Biochemist: The target is an ArsR family transcriptional regulator from Halobacteria.

Its sequence is: MRGKRSEAIEIGDEAKHTDDWTDEMPGVDRVISVALTIEQPRTADWIAEQAAVSPTTARSHLERLVDLHILSAVEQRGAKTYYPDAAYQRFKEVSQLIEEHTRNEIETIAVTAKEDIEELRETYDVESPDELRKLATAEDTSSTEAREYFKKASEWDSHLHTVSIAEEALERYEKFSDHYQPSVDSAV

The starting minibinder is: SDLEERLYEFFKENPNYFTIFYILFGGKAEDVEAVLKDPEKMRDFIRKQLQNPPYRYFLEEFLQ

Predicted starting complex, target first:
Amino acid sequence: MRGKRSEAIEIGDEAKHTDDWTDEMPGVDRVISVALTIEQPRTADWIAEQAAVSPTTARSHLERLVDLHILSAVEQRGAKTYYPDAAYQRFKEVSQLIEEHTRNEIETIAVTAKEDIEELRETYDVESPDELRKLATAEDTSSTEAREYFKKASEWDSHLHTVSIAEEALERYEKFSDHYQPSVDSAV
Amino acid sequence: SDLEERLYEFFKENPNYFTIFYILFGGKAEDVEAVLKDPEKMRDFIRKQLQNPPYRYFLEEFLQ
Repeated sequence: MRGKRSEAIEIGDEAKHTDDWTDEMPGVDRVISVALTIEQPRTADWIAEQAAVSPTTARSHLERLVDLHILSAVEQRGAKTYYPDAAYQRFKEVSQLIEEHTRNEIETIAVTAKEDIEELRETYDVESPDELRKLATAEDTSSTEAREYFKKASEWDSHLHTVSIAEEALERYEKFSDHYQPSVDSAV
Repeated sequence: SDLEERLYEFFKENPNYFTIFYILFGGKAEDVEAVLKDPEKMRDFIRKQLQNPPYRYFLEEFLQ
């Protein structure tokens, strides 16, 4: 068995391909678009088909996205599958909220969501969405009531998510606003 | 800044990562080659992202 030093050297030459890089990254935008919209783990072959690229091309892009922690990978039934990384998705949600709103608007979003949660707790006399779902499955709950309870439980989950994202955005907003002050005020 | 220069040097040596970064932060894929070949455009794009505090934090952690 012979180790091939030429393969290691060839791997080390990636930097000199800067001028030709876009020729080596066909369809990266399509792979990114497909991968960030999937709702369950998908194989590289599935993603390649949706993005209209070869499976080899898709795997190459997906591996870079996993290395950047934009995607996560998990093995399912002996095949590697990919899905949006939860930490990256949360980062994007928080960042978009900060970009689209003032601090005061984010505070209002959080307060409104908390008020909606409290209204649900009071209306249904339960403490959580799971408790509301439990009521929906009770023997004496009509199908109409059950449908309403499941709908309201989902709305409650959405409010909880909104509070979580808004509170994180407010925490990061204070940290980051000190970062900008000197450059904005400097007149030299 | 020191962070801006470190990011520029990393992306210059790793254009595949710059391409992904550029697209994720709003750049158009068809513009990537022109930006990669123009140090001022690449630095301007990096600097713009560093003025957005969440993106600055993300990029600082990426370099760790």

Structural biologist: All the structures and binding effects we discuss are computed predictions, not laboratory measurements.

Biochemist: What does N52Y, in a binder loop, do?

Structural biologist: It scores level with the starting design, which remains the incumbent. The model cannot place the binder reliably with either the small amide or the large aromatic ring, so there are no contacts to compare.

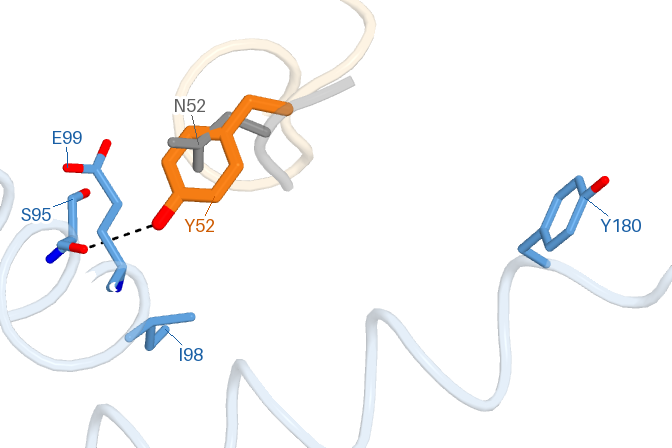
N52Y, with the old side chain in gray, the new one in orange, and target Ser95, Ile98, Glu99 and Tyr180 in blue. The close-ups each come from a single predicted structure, whose polar contacts are dashed; the description keeps to bonds found in a majority of the models.

Biochemist: How about P15K in helix 2 with Y57N in helix 5?

Structural biologist: The pair is expected to make little difference and is not kept. Binder Lys15 forms a salt bridge with target Asp19 and rests against Trp21, while binder Asn57 meets target Phe176. These contacts appear without any overall gain.

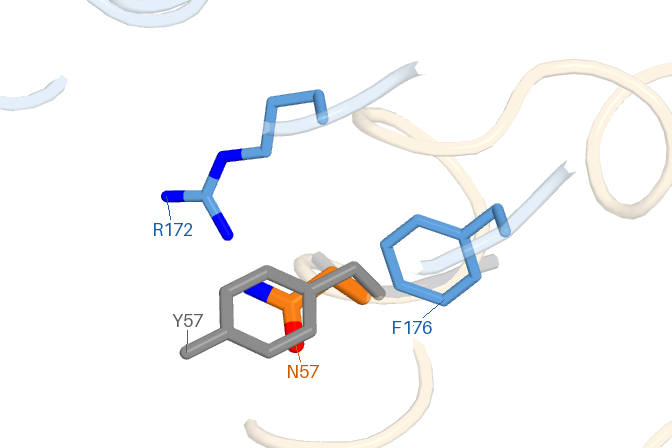
Y57N beside target Arg172 and Phe176.

Biochemist: And P54M, in helix 5?

Structural biologist: That is predicted to stabilize the complex, and it becomes the incumbent. The binder now has a defined placement, with Met54 among target Phe91, Val94, Ser95, Ile98 and Arg172. A long, flexible, nonpolar side chain probably fills this largely hydrophobic patch better than proline's compact ring.

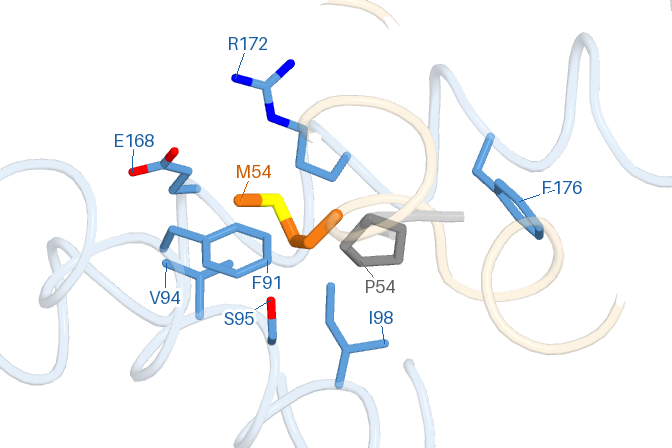
P54M with target residues including Phe91, Val94, Ser95, Ile98 and Arg172.

Biochemist: What happens on adding K12A in helix 1 and L24F in helix 2?

Structural biologist: The variant scores below the incumbent and is dropped. Beforehand, binder Lys12 only grazes target His17, and binder Leu24 sits against target Ile70. Afterward, the binder's placement is uncertain. A rigid ring may fit poorly where leucine does, but the two substitutions cannot be separated here.

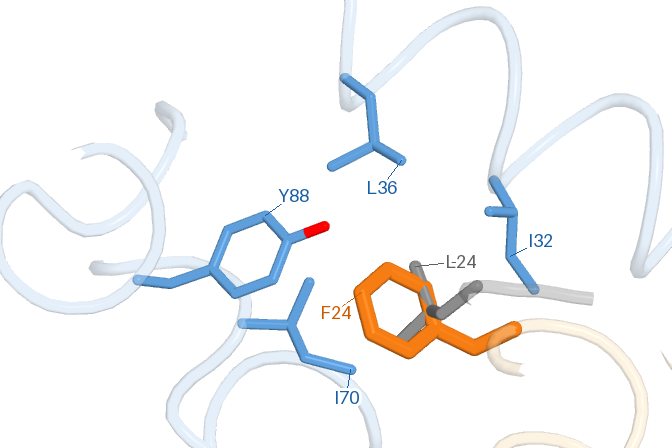
L24F near target Ile32, Leu36, Ile70 and Tyr88.

Biochemist: What about Q51R, in helix 4?

Structural biologist: By the model, binding is about as likely as before, so glutamine stays. Binder Gln51 has a backbone hydrogen bond to target Tyr180, whereas arginine makes no consistent contact. That bond seems to contribute little.

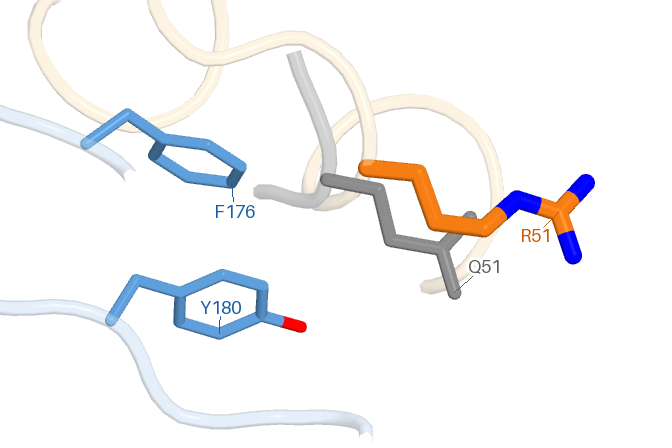
Q51R alongside target Phe176 and Tyr180.

Biochemist: Back in helix 5, how does M54D fare?

Structural biologist: It is expected to hurt greatly, and Met54 is retained. The packing around target Phe91, Val94 and Ile98 gives way to a complex the model cannot settle. Aspartate is short and charged, so it presumably fills less space and is costly to bury, even with target Arg172 nearby.

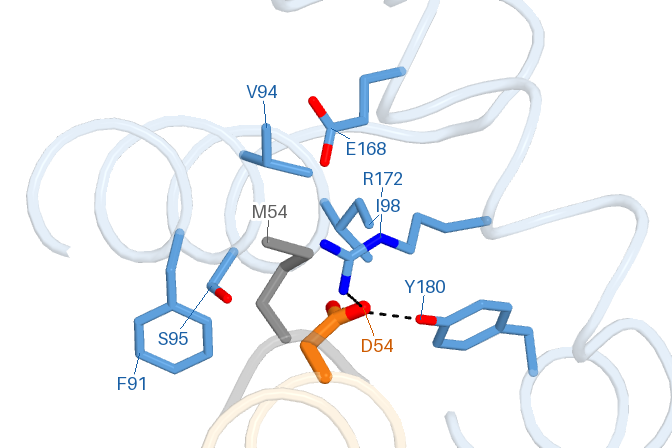
M54D with target residues including Phe91, Val94, Ile98, Glu168 and Arg172.

Biochemist: And L24R, in helix 2?

Structural biologist: This variant is far less likely to bind, by the model, and is discarded. Leucine's contact with target Ile70 goes, along with any dependable docking. The likely problem is a long, charged side chain in a nonpolar spot.

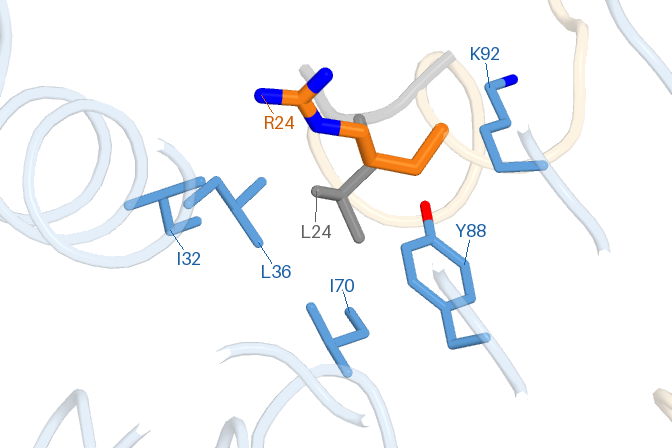
L24R amid target Ile32, Leu36, Ile70, Tyr88 and Lys92.

Biochemist: What does L24Y do at the same position?

Structural biologist: It is predicted to destabilize the complex severely, so Leu24 stays. Again, packing against target Ile70 gives way to an uncertain arrangement. Phenylalanine, arginine and tyrosine are all larger than leucine, which suggests limited room, with polarity perhaps adding to the penalty.

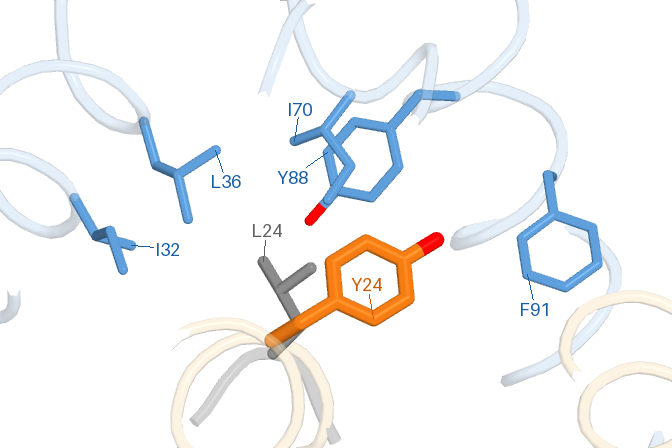
L24Y among target Ile32, Leu36, Ile70, Tyr88 and Phe91.

Biochemist: How does F58H, in helix 5, compare?

Structural biologist: It scores below the incumbent and is left out. Histidine keeps phenylalanine's contacts with target Tyr88 and Phe91 and adds His69, but the binder shifts. Its Phe62 picks up target Asp67, while its Asn16, Phe21 and Ala29 lose target Met25, Leu68 and Asp29, respectively. The smaller, more polar ring may seat differently on this aromatic surface, disturbing distant packing.

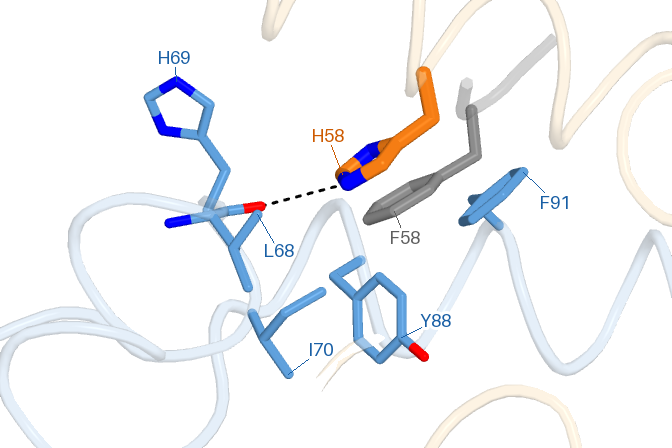
F58H with target Leu68, His69, Ile70, Tyr88 and Phe91.

Biochemist: What about P15S, in helix 2?

Structural biologist: The predicted effect is neutral, and the incumbent stands. Proline touches target His17 and Trp21, and serine holds on to neither. Binder Thr19 now reaches that tryptophan, which may compensate.

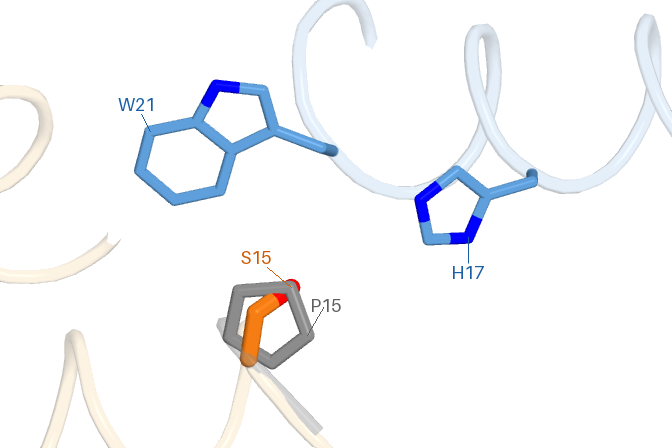
P15S next to target His17 and Trp21.

Biochemist: And R56Y, in helix 5?

Structural biologist: It is expected to help, and it joins P54M in the incumbent. Arginine only brushes target Tyr180, whereas tyrosine lies against target Phe176 and His179 and hydrogen-bonds to the histidine. Binder Tyr57 also trades target Arg172 for Phe176, though binder Ile20 loses target Leu65. A ring plausibly suits this aromatic stretch better than a flexible, charged chain.

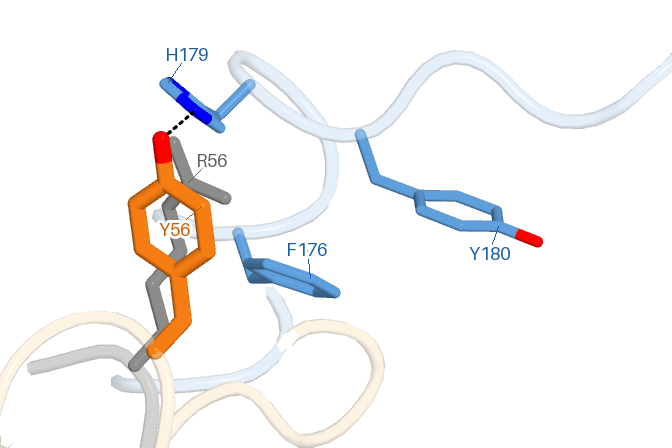
R56Y beside target Phe176, His179 and Tyr180.

Biochemist: What if that tyrosine becomes tryptophan, Y56W?

Structural biologist: The model makes binding less likely, so Tyr56 is kept. Tryptophan still touches target His179 but gives up the hydrogen bond and the contact with target Phe176. Binder Tyr55 also loses target Ser95. The ring's fit appears to matter more than its area.

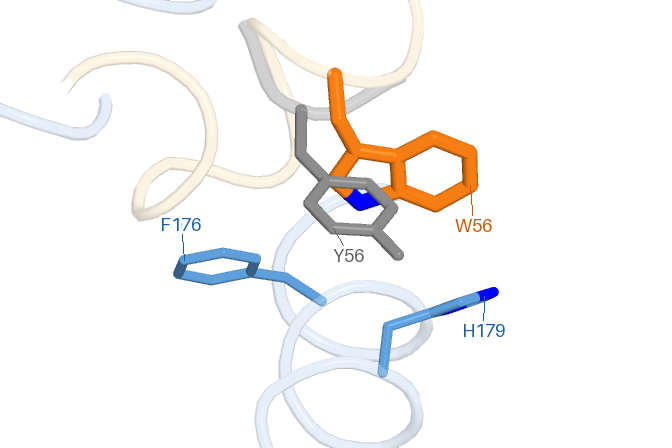
Y56W with target Phe176 and His179.

Biochemist: How about Q51E in helix 4 together with P53A in helix 5?

Structural biologist: That variant scores far below the incumbent, and neither substitution is carried forward. Binder Gln51 had been skimming target Phe176 and Tyr180, with binder Pro53 nestled against target Arg172 and Phe176; now no reliable complex emerges. Losing proline's packing and rigidity is a plausible cause, but the new negative charge could also be responsible.

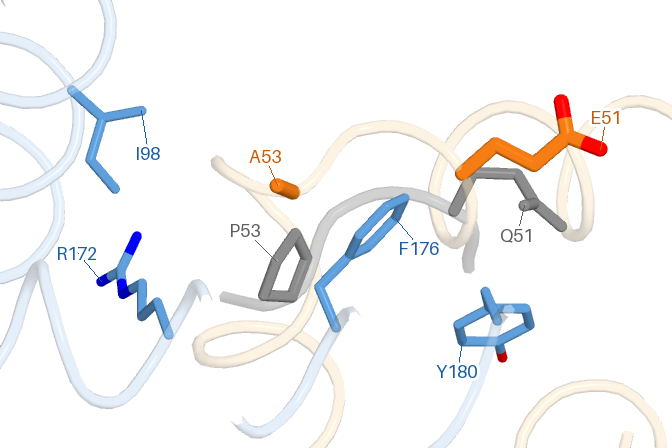
P53A and Q51E near target Ile98, Arg172, Phe176 and Tyr180.

Biochemist: What does D44A do in helix 4?

Structural biologist: Predicted stability is essentially unchanged, so the binder keeps Asp44. Neither side chain engages the target persistently, which fits the lack of effect.

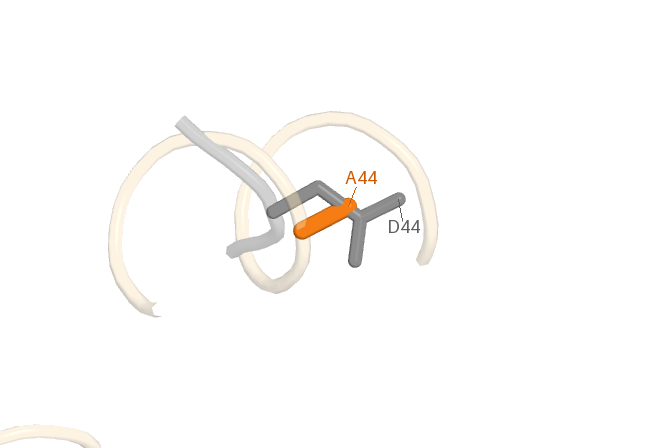
D44A, with no target residue near enough to be drawn.

Biochemist: And V32A in helix 3 with Y55K in helix 5?

Structural biologist: Together they are predicted to stabilize the complex substantially, and both enter the incumbent. Binder position 32 has no lasting target contact either way. At binder position 55, tyrosine hydrogen-bonds to target Lys92 and Glu99; lysine instead forms a salt bridge with Glu99, while preserving the packing on target Phe91 and Ser95.

Elsewhere, binder Leu24 gains target Tyr88, binder Phe25 gains target Phe91, and binder Asn52 hydrogen-bonds to the backbone of target Ser95, although binder Met54 loses target Ile98. Charge pairing and closer seating could explain the gain, but no variant isolates either substitution.

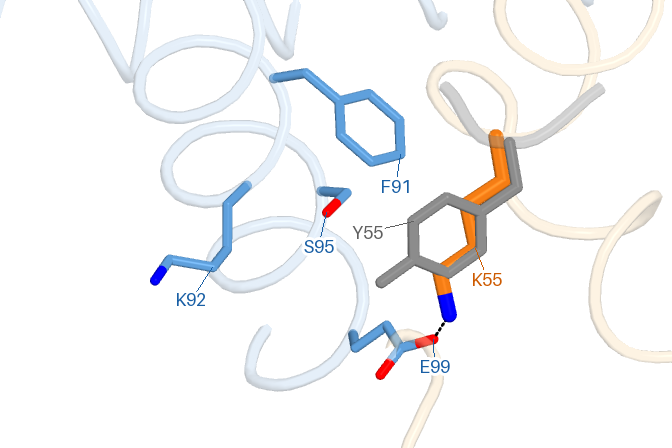
Y55K with target Phe91, Lys92, Ser95 and Glu99.

Biochemist: What about I23M, in helix 2?

Structural biologist: It is expected to hurt, so isoleucine stays. Methionine retains the contacts with target Asp29 and Ile32 and reaches Val28 too, but binder Leu24 loses target Tyr88. The longer, unbranched chain may unsettle its neighbor, outweighing the added contact.

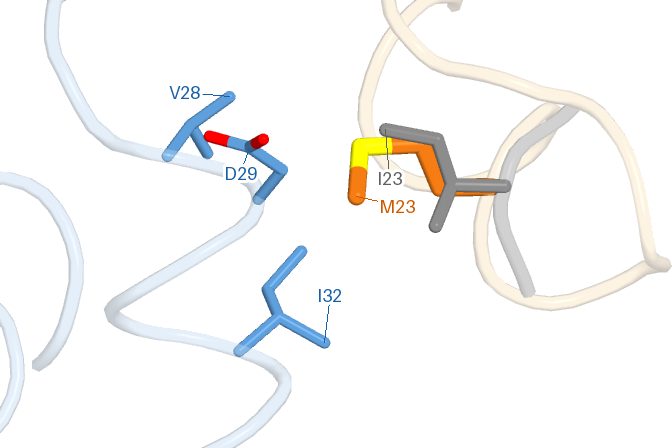
I23M beside target Val28, Asp29 and Ile32.

Biochemist: Which design comes out best overall?

Structural biologist: The one carrying V32A, P54M, Y55K and R56Y. It scores far above the starting design, and its interface is predicted with confidence.

Its sequence is: SDLEERLYEFFKENPNYFTIFYILFGGKAEDAEAVLKDPEKMRDFIRKQLQNPMKYYFLEEFLQ

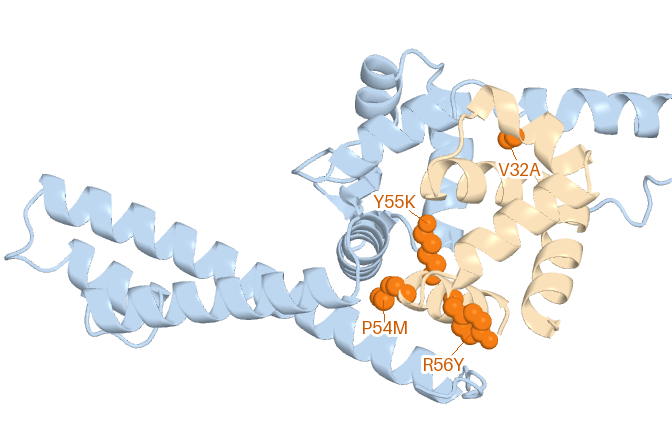
The whole final complex, with the target in pale blue, the binder in pale orange, and side chains that differ from the start as orange spheres.

Biochemist: So what does this target want from a binder?

Structural biologist: The predictions favor a largely hydrophobic interface carried by binder helices 2 and 5. On helix 5, they favor a flexible, nonpolar methionine at 54 against target Phe91 and Val94, and phenylalanine at 58 against target Tyr88 and Phe91. Binder Pro53, Tyr56 and Tyr57 gather around target Phe176. Lysine at 55 complements target Glu99, though its benefit is seen only alongside V32A.

On helix 2, they favor branched aliphatic side chains: isoleucine at 23 against target Ile32, and leucine at 24 against target Ile70 and Tyr88. Binder Tyr17, Ile20 and Phe21 cover target Leu68, though no variant probes them.

The predictions argue against negative charge at binder position 54, bulky or charged residues at 24, histidine at 58, tryptophan at 56, methionine at 23, and Q51E combined with P53A. Overall, they favor side chains sized to each nonpolar patch, with charge placed where it can meet a partner without disrupting that packing.